# Shaping a nanobody against a Bacillales thioesterase family protein

Target, a thioesterase family protein from Bacillales: MTKTIDEVRESFEASPFFSHIGFEIIHFEEGNVLLNLPIQEKLFNVNGTLHGGVHATMLDLIIGMAIRSTTKTRCTTMNLNINYLAPSAGGSITAKGRILQQGYRIVTAEGELYDSEGTMLAKGIGTYKLIRDK

Starting nanobody: QVQLVESGGGMVQPGGSLRLSCAASGFTSGPGFMSWVRRAPGKGPEWVSYILTDFTGGIYADSVKGRFTISRDNAKNTLYLQMNSLKPEDTALYYCARRDLEDPDGPSYWGQGTQVTVSS

The predicted pose of the binder on its target:
Amino acid sequence: MTKTIDEVRESFEASPFFSHIGFEIIHFEEGNVLLNLPIQEKLFNVNGTLHGGVHATMLDLIIGMAIRSTTKTRCTTMNLNINYLAPSAGGSITAKGRILQQGYRIVTAEGELYDSEGTMLAKGIGTYKLIRDK
Amino acid sequence: QVQLVESGGGMVQPGGSLRLSCAASGFTSGPGFMSWVRRAPGKGPEWVSYILTDFTGGIYADSVKGRFTISRDNAKNTLYLQMNSLKPEDTALYYCARRDLEDPDGPSYWGQGTQVTVSS
Repeated sequence: MTKTIDEVRESFEASPFFSHIGFEIIHFEEGNVLLNLPIQEKLFNVNGTLHGGVHATMLDLIIGMAIRSTTKTRCTTMNLNINYLAPSAGGSITAKGRILQQGYRIVTAEGELYDSEGTMLAKGIGTYKLIRDK
Repeated sequence: QVQLVESGGGMVQPGGSLRLSCAASGFTSGPGFMSWVRRAPGKGPEWVSYILTDFTGGIYADSVKGRFTISRDNAKNTLYLQMNSLKPEDTALYYCARRDLEDPDGPSYWGQGTQVTVSS
């Protein structure tokens, strides 16, 4: 069954992981998704700064959402390369993603993370496999 | 020449509403990070809300979530902050700021600020 854009959004919001971490979808259109995460103490590493795993999770999620919003097809991560560029200043972390190249089975896409001051915290590029029913 | 000019501040009783405007000129239409930042008397700057200009929807500080709404009119190149259910702790000088996302080493631009005073 082909899902609508609203049904795709709802499937992410219904995920227990999504809700547990505290992600918020700010904007959700085909290929154009904006994701927010309010910074909470449960997300900190032992040094009292945002855990690097949170950056990786946000990048993988935003890219997957961009791909699924466009293709309406489930995907799985083949690889994701991440450059960590700056520490978080606090507040919230905002992610945006976009598709760079879309093939029949393989999609290359990127994501960027920003803090509440507009500083780019990290950038990722990855390759994703579309899960097709054939 | 790049300019940001805030307006719409004033004095209001608790529970009241105000709408701030920030007129932007001299900026390209590329993707930007636009925000409202406030500075209460004797305090450092506090981010209030921001938007990425190529998206709809805003991000809010917990202290204003549900009461304030950020929006933008792309045709007028104007950023807005609708402030409802105002409280005395919202008293501050409110600044509009912008950063160009295509120039990551570039500066943040700031307006002069507009005063909001919430008191009985």

The site spans target strands bearing Ile26, His27, Leu34, Thr94, Lys96 and Tyr114, plus nearby loops, notably Asp115 to Met120. The nanobody's CDR2 lies mainly across the strands, while CDR1 and CDR3 meet that loop. Numbering is sequential along each chain.

Every structure and binding effect here comes from computation, not measurement. Each design is compared with the parent sequence, meaning the best one so far.

## Design 1: L101T

Does L101T in CDR3 enhance binding to the target?

Result: Yes, it enhances predicted binding and is carried forward.

Threonine, like leucine, rests against target Tyr114. Elsewhere, binder Thr56 shifts its hydrogen bonding from target His27 to Asn32, and binder Phe55 leaves that histidine. The smaller residue may let the nanobody settle differently.

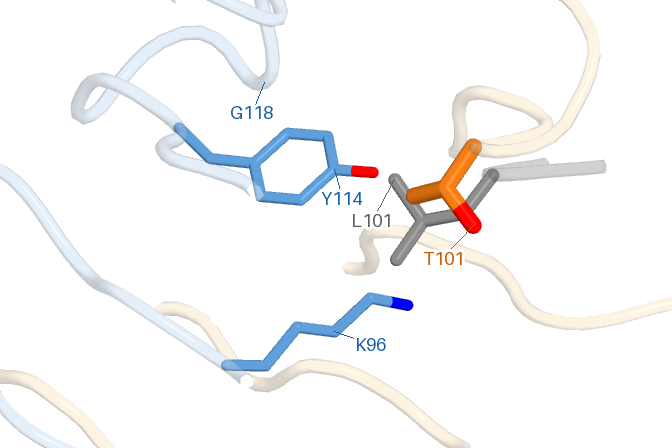
L101T near target Lys96, Tyr114 and Gly118, with the old side chain gray, the new one orange and target residues blue. These views use one predicted model apiece and draw its polar contacts as dashes; only those that persist from model to model count as bonds in the text.

## Design 2: T56P, T101D, P107G

Would swapping the parent sequence for the T56P, T101D, P107G variant improve our hit?

Result: No, a large predicted setback.

No reliable complex emerges. Proline cannot reproduce binder Thr56's hydrogen bonding with target Asn32, and aspartate brings a charge beside target Tyr114. Binder Pro107 has no steady contact but may stiffen CDR3. Any of the three could be responsible.

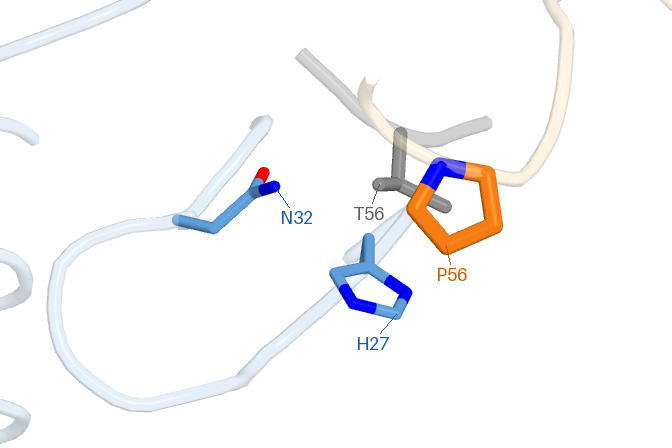
T56P laid onto the parent's pose, beside target His27 and Asn32.

## Design 3: G57T, I59V, T101S

Do G57T, I59V and T101S impair binding?

Result: Yes, predicted binding is severely impaired.

Where glycine only grazes the target, Thr57 meets target Ile26 and hydrogen-bonds to His27. However, binder Val59 loses isoleucine's reach to target Asn36 and Thr94, and binder Ser101 lets go of target Tyr114. Lost packing may outweigh the new bond.

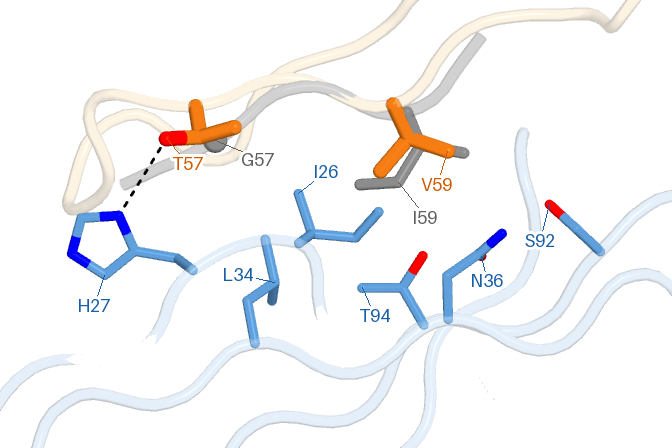
I59V and G57T with target Ile26, His27, Asn36 and Thr94.

## Design 4: L52F, T56A

If I introduce L52F and T56A in CDR2, does binding go down?

Result: No, predicted binding goes up, and this becomes the parent sequence.

Binder Leu52 touches target Lys96 and Tyr114; phenylalanine keeps both and adds Leu34 and Thr94. Binder Ala56 gives up threonine's side-chain hydrogen bond to target Asn32 but retains the backbone one, and binder Pro104 gains target Met120. The broad ring plausibly covers the strands better, though neither substitution is tested alone.

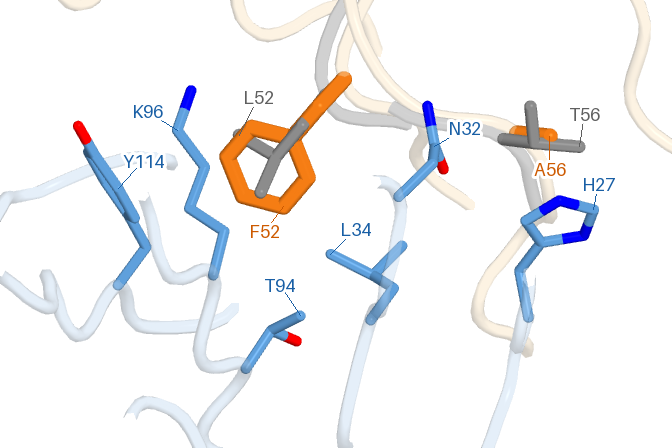
L52F and T56A with target Asn32, Leu34, Thr94, Lys96 and Tyr114.

## Design 5: F33R, Y50N, G57A

How do F33R, Y50N and G57A affect affinity?

Result: Predicted affinity decreases sharply.

The nanobody's placement becomes uncertain. Two binder rings disappear: Phe33, which lies against target Glu117 and Gly118, and Tyr50, which hydrogen-bonds to target Thr94. Polar replacements probably cover these surfaces poorly, and Ala57 may also constrain CDR2.

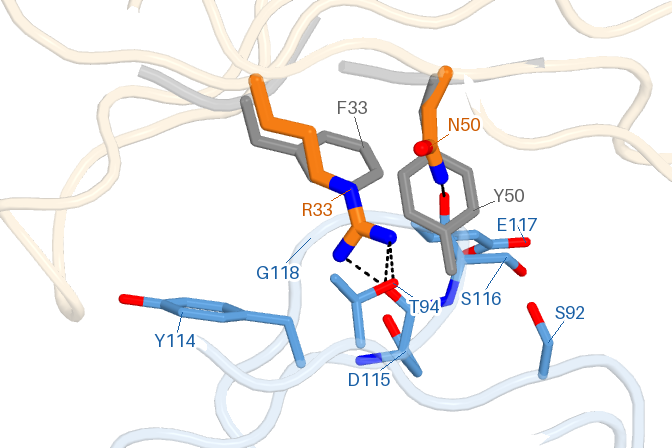
F33R and Y50N near target Thr94, Ser116, Glu117 and Gly118.

## Design 6: F33M

Does F33M in CDR1 enhance binding?

Result: No, it reduces predicted binding.

Methionine touches the same target residues, Glu117 and Gly118, so the contacts do not explain the loss. A rigid, flat ring may suit this glycine-containing loop better than a flexible chain.

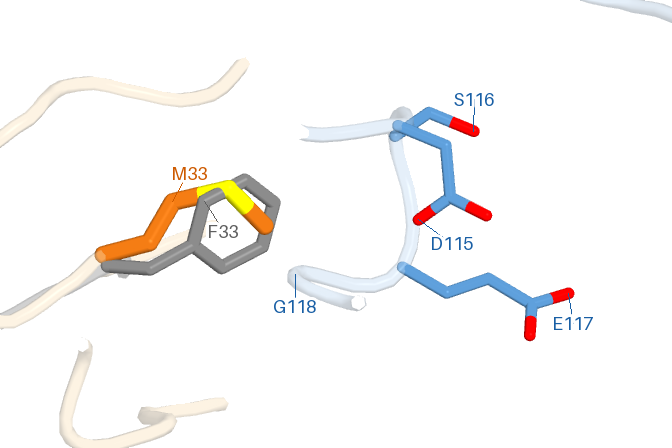
F33M beside target Asp115 to Gly118.

## Design 7: F52L, A56P, T101D

Would adopting F52L, A56P and T101D improve our hit?

Result: No, a major setback in the prediction.

No convincing bound arrangement appears. The variant removes the ring covering target Leu34 and Thr94, and repeats the proline and aspartate of design 2. That pair is suspect, but its effects cannot be separated.

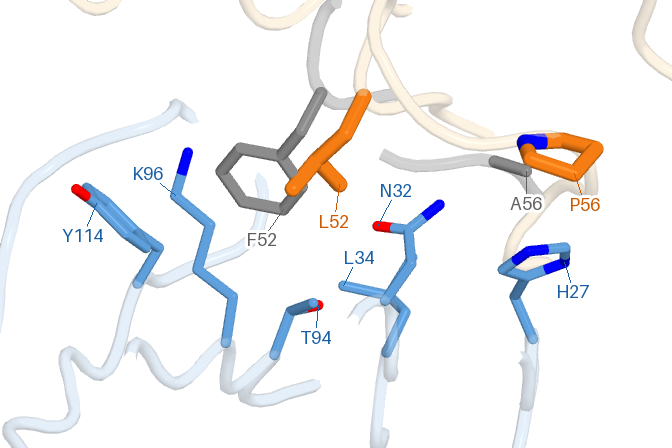
F52L and A56P with target His27, Asn32, Leu34 and Thr94.

## Design 8: F33M, A56G

Do F33M and A56G impair binding?

Result: Yes, modelled binding is impaired.

Methionine again keeps the loop contacts. Binder Gly56 only brushes the surface, losing alanine's packing against target His27 and its backbone bond to Asn32. Since F33M is unfavorable alone, glycine's share is unclear.

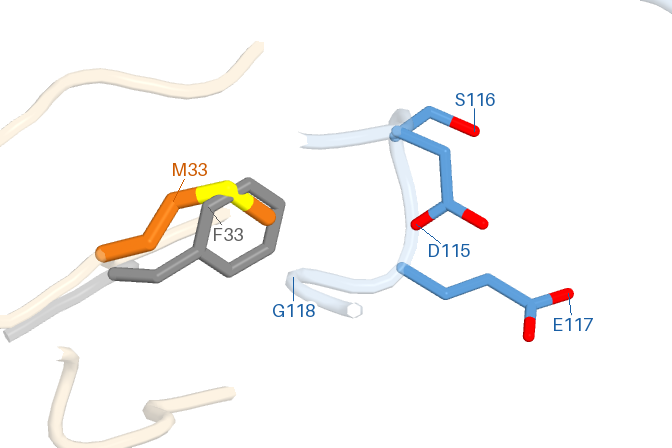
F33M with target Ser116, Glu117 and Gly118.

## Design 9: F33N, F55N

If I introduce F33N and F55N, does binding go down?

Result: Yes, predicted binding drops steeply.

The nanobody cannot be placed with confidence. In the parent sequence, Phe55 covers target Asn32, Val33, Leu34 and Lys96. Small, polar asparagine probably replaces neither this partly hydrophobic packing nor that of binder Phe33.

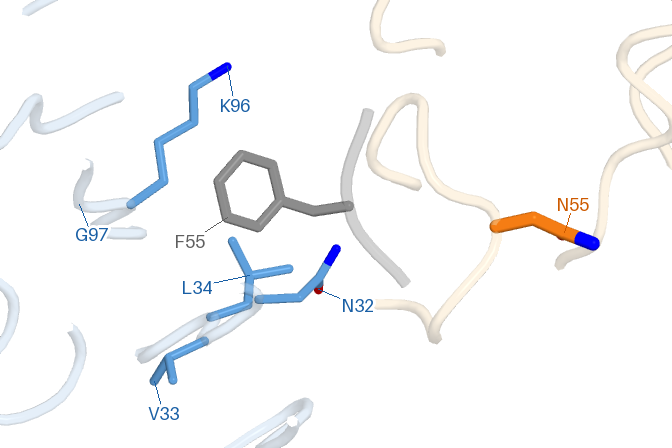
F55N laid onto the parent's pose, near target Asn32, Val33, Leu34 and Lys96.

## Design 10: R99Y

What does R99Y in CDR3 do to affinity?

Result: Computed affinity decreases greatly.

Binder Arg99 lies against target Gly118 and hydrogen-bonds to Thr119. With tyrosine, no dependable complex is found. A stiff ring probably cannot match arginine's flexible reach to this loop.

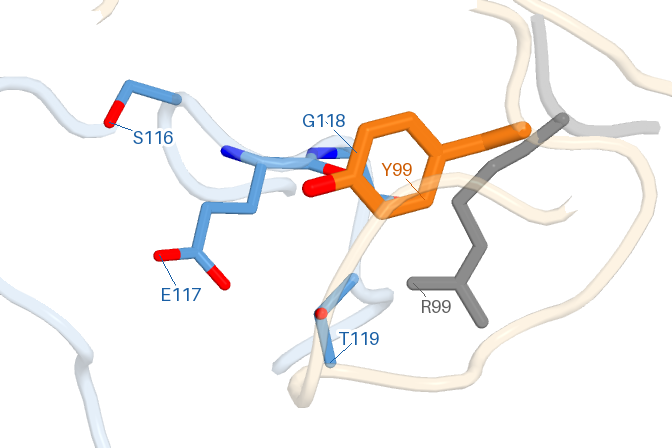
R99Y laid onto the parent's pose, beside target Ser116 to Thr119.

## Design 11: F55I, E102G, S108T

Does the F55I, E102G, S108T variant enhance binding?

Result: Yes, it enhances predicted binding, and all three substitutions are carried forward.

Binder Ile55 keeps target Asn32, Val33 and Leu34 while trading Lys96 for His27, so a branched hydrophobic residue seems to fit. Binder position 102 still makes no steady contact, and Thr108 now skims target Glu117. Binder Trp47 regains target Gly91, while binder Ala56 loses its bond to target Asn32 and binder Ile59 leaves target Ile26. These mixed changes single out no cause.

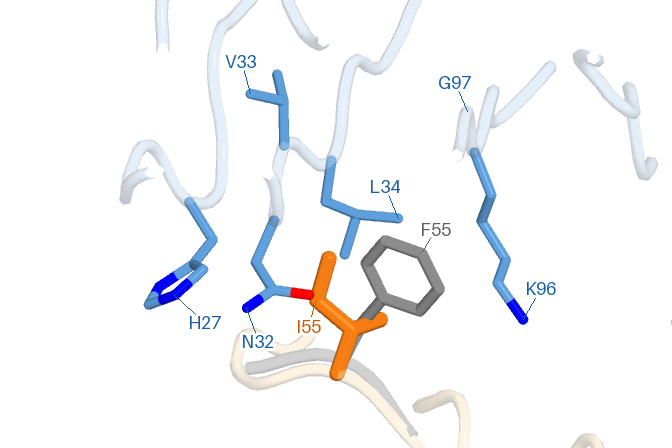
F55I with target His27, Asn32, Val33, Leu34 and Lys96.

## Design 12: F33K, Y50E, I55Y

Would switching to the F33K, Y50E, I55Y variant improve our hit?

Result: No, a large computed setback.

The binding geometry is unresolved. Charged side chains replace the rings facing target Gly118 and Thr94, probably sacrificing packing. Tyrosine adds bulk near target Leu34, but phenylalanine fits there in earlier designs, so size alone is an unlikely explanation.

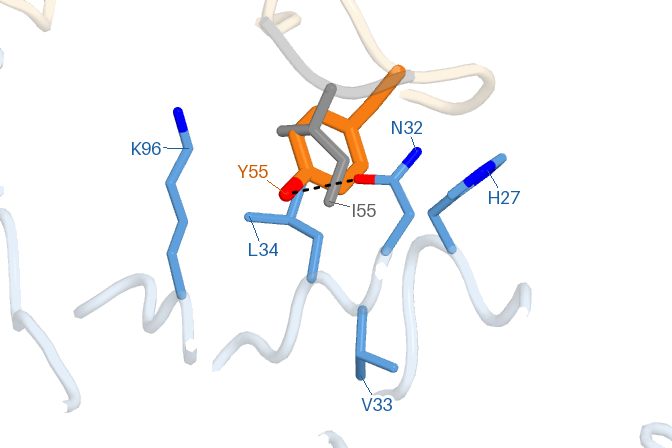
I55Y near target His27, Asn32, Val33 and Leu34.

## Design 13: F52T, I59T

Do F52T and I59T impair binding?

Result: Yes, binding is expected to suffer badly.

No trustworthy pose results. Both original side chains touch target Thr94, with the ring extending to Tyr114 and the isoleucine to Asn36. Two smaller, more polar threonines probably leave these strands poorly covered.

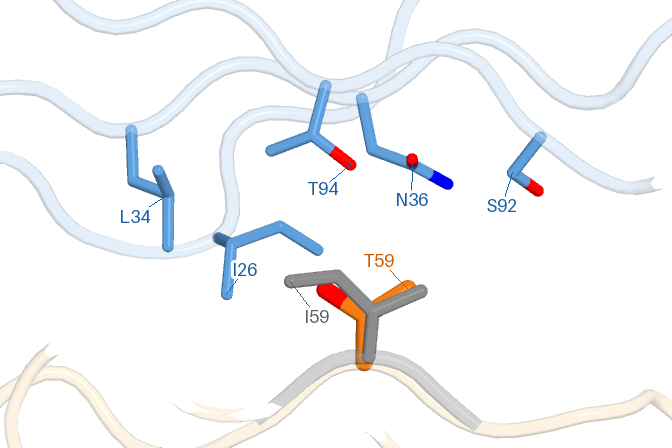
I59T laid onto the parent's pose, near target Ile26, Asn36 and Thr94.

## Design 14: Y50H, R99A

If I introduce Y50H and R99A, does binding go down?

Result: Yes, modelled binding drops sharply.

Binder His50 still hydrogen-bonds to target Thr94 and touches Ser116, but no longer packs against the threonine. Binder Ala99 loses arginine's contacts with target Gly118 and Thr119. Either loss could matter, though design 10 independently suggests the arginine is valuable.

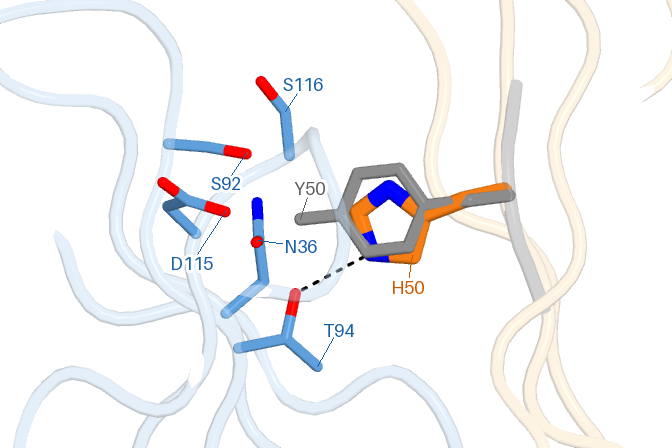
Y50H with target Asn36, Thr94 and Ser116.

## Design 15: I59L, R99Y

How do I59L and R99Y affect affinity?

Result: Predicted affinity decreases steeply.

The modelled complex is too uncertain to interpret. R99Y, which removes the arginine bonded to target Thr119, is very damaging alone, so we learn little about how leucine suits target Asn36 and Thr94.

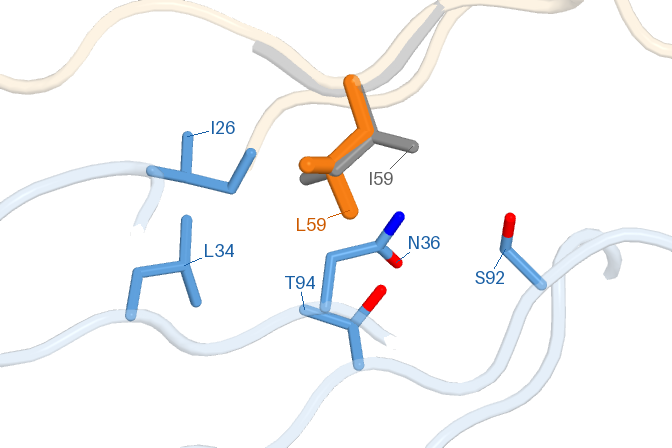
I59L laid onto the parent's pose, near target Leu34, Asn36 and Thr94.

## Design 16: F52V

Does F52V enhance binding?

Result: No, it greatly reduces predicted binding.

The nanobody finds no well-defined position. Valine is hydrophobic but probably too short to span target Leu34, Thr94, Lys96 and Tyr114 as phenylalanine does. Leucine's partial coverage in earlier designs fits this reading.

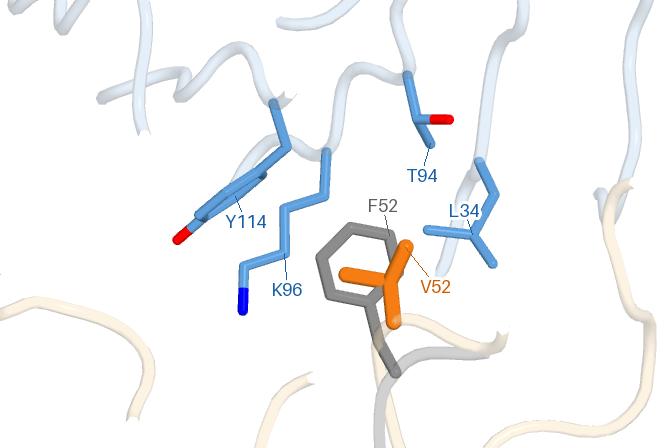
F52V with target Leu34, Thr94, Lys96 and Tyr114.

## Design 17: D54W

Would adopting D54W in CDR2 improve our hit?

Result: No, a severe predicted setback.

Binder Asp54 forms a salt bridge with target Lys96, whereas tryptophan merely leans against it. Binder Phe52 also loses that lysine, and binder Tyr50 stops packing against target Thr94. Both the missing charge and the added bulk may contribute.

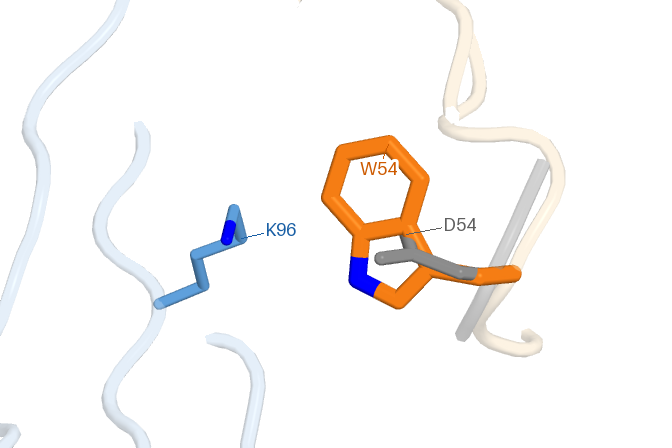
D54W beside target Lys96.

## The final design

Design 11 is the overall best. It carries L52F, F55I, T56A, L101T, E102G and S108T, has a confidently modelled interface, and is predicted to bind far better than the starting nanobody.

Final sequence: QVQLVESGGGMVQPGGSLRLSCAASGFTSGPGFMSWVRRAPGKGPEWVSYIFTDIAGGIYADSVKGRFTISRDNAKNTLYLQMNSLKPEDTALYYCARRDTGDPDGPTYWGQGTQVTVSS

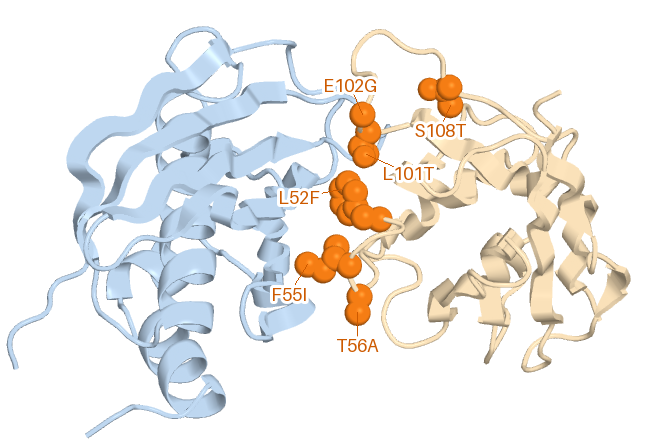
The final complex, with the target pale blue, the binder pale orange and side chains that differ from the start as orange spheres.

## What this target wants from a binder

The predictions favor hydrophobic coverage of the strands by CDR2: phenylalanine at binder position 52, isoleucine at 55 and 59, and a compact alanine at 56. They also favor rings at binder Phe33, against target Glu117 and Gly118, and at binder Tyr50, which both packs and hydrogen-bonds at target Thr94. Framework Trp47 extends this coverage.

Around that packing, the favored design pairs binder Asp54 with target Lys96, binder Lys65 with target Glu24, and binder Arg99 with target Thr119. Threonine fares better than leucine at binder position 101.

The predictions argue most directly against a short side chain at binder position 52, a flexible one at 33, and bulky aromatics in place of Asp54 or Arg99. Proline at 56, aspartate at 101, and polar replacements at 33, 50, 55 or 59 also look unfavorable, though that evidence comes only from combined substitutions.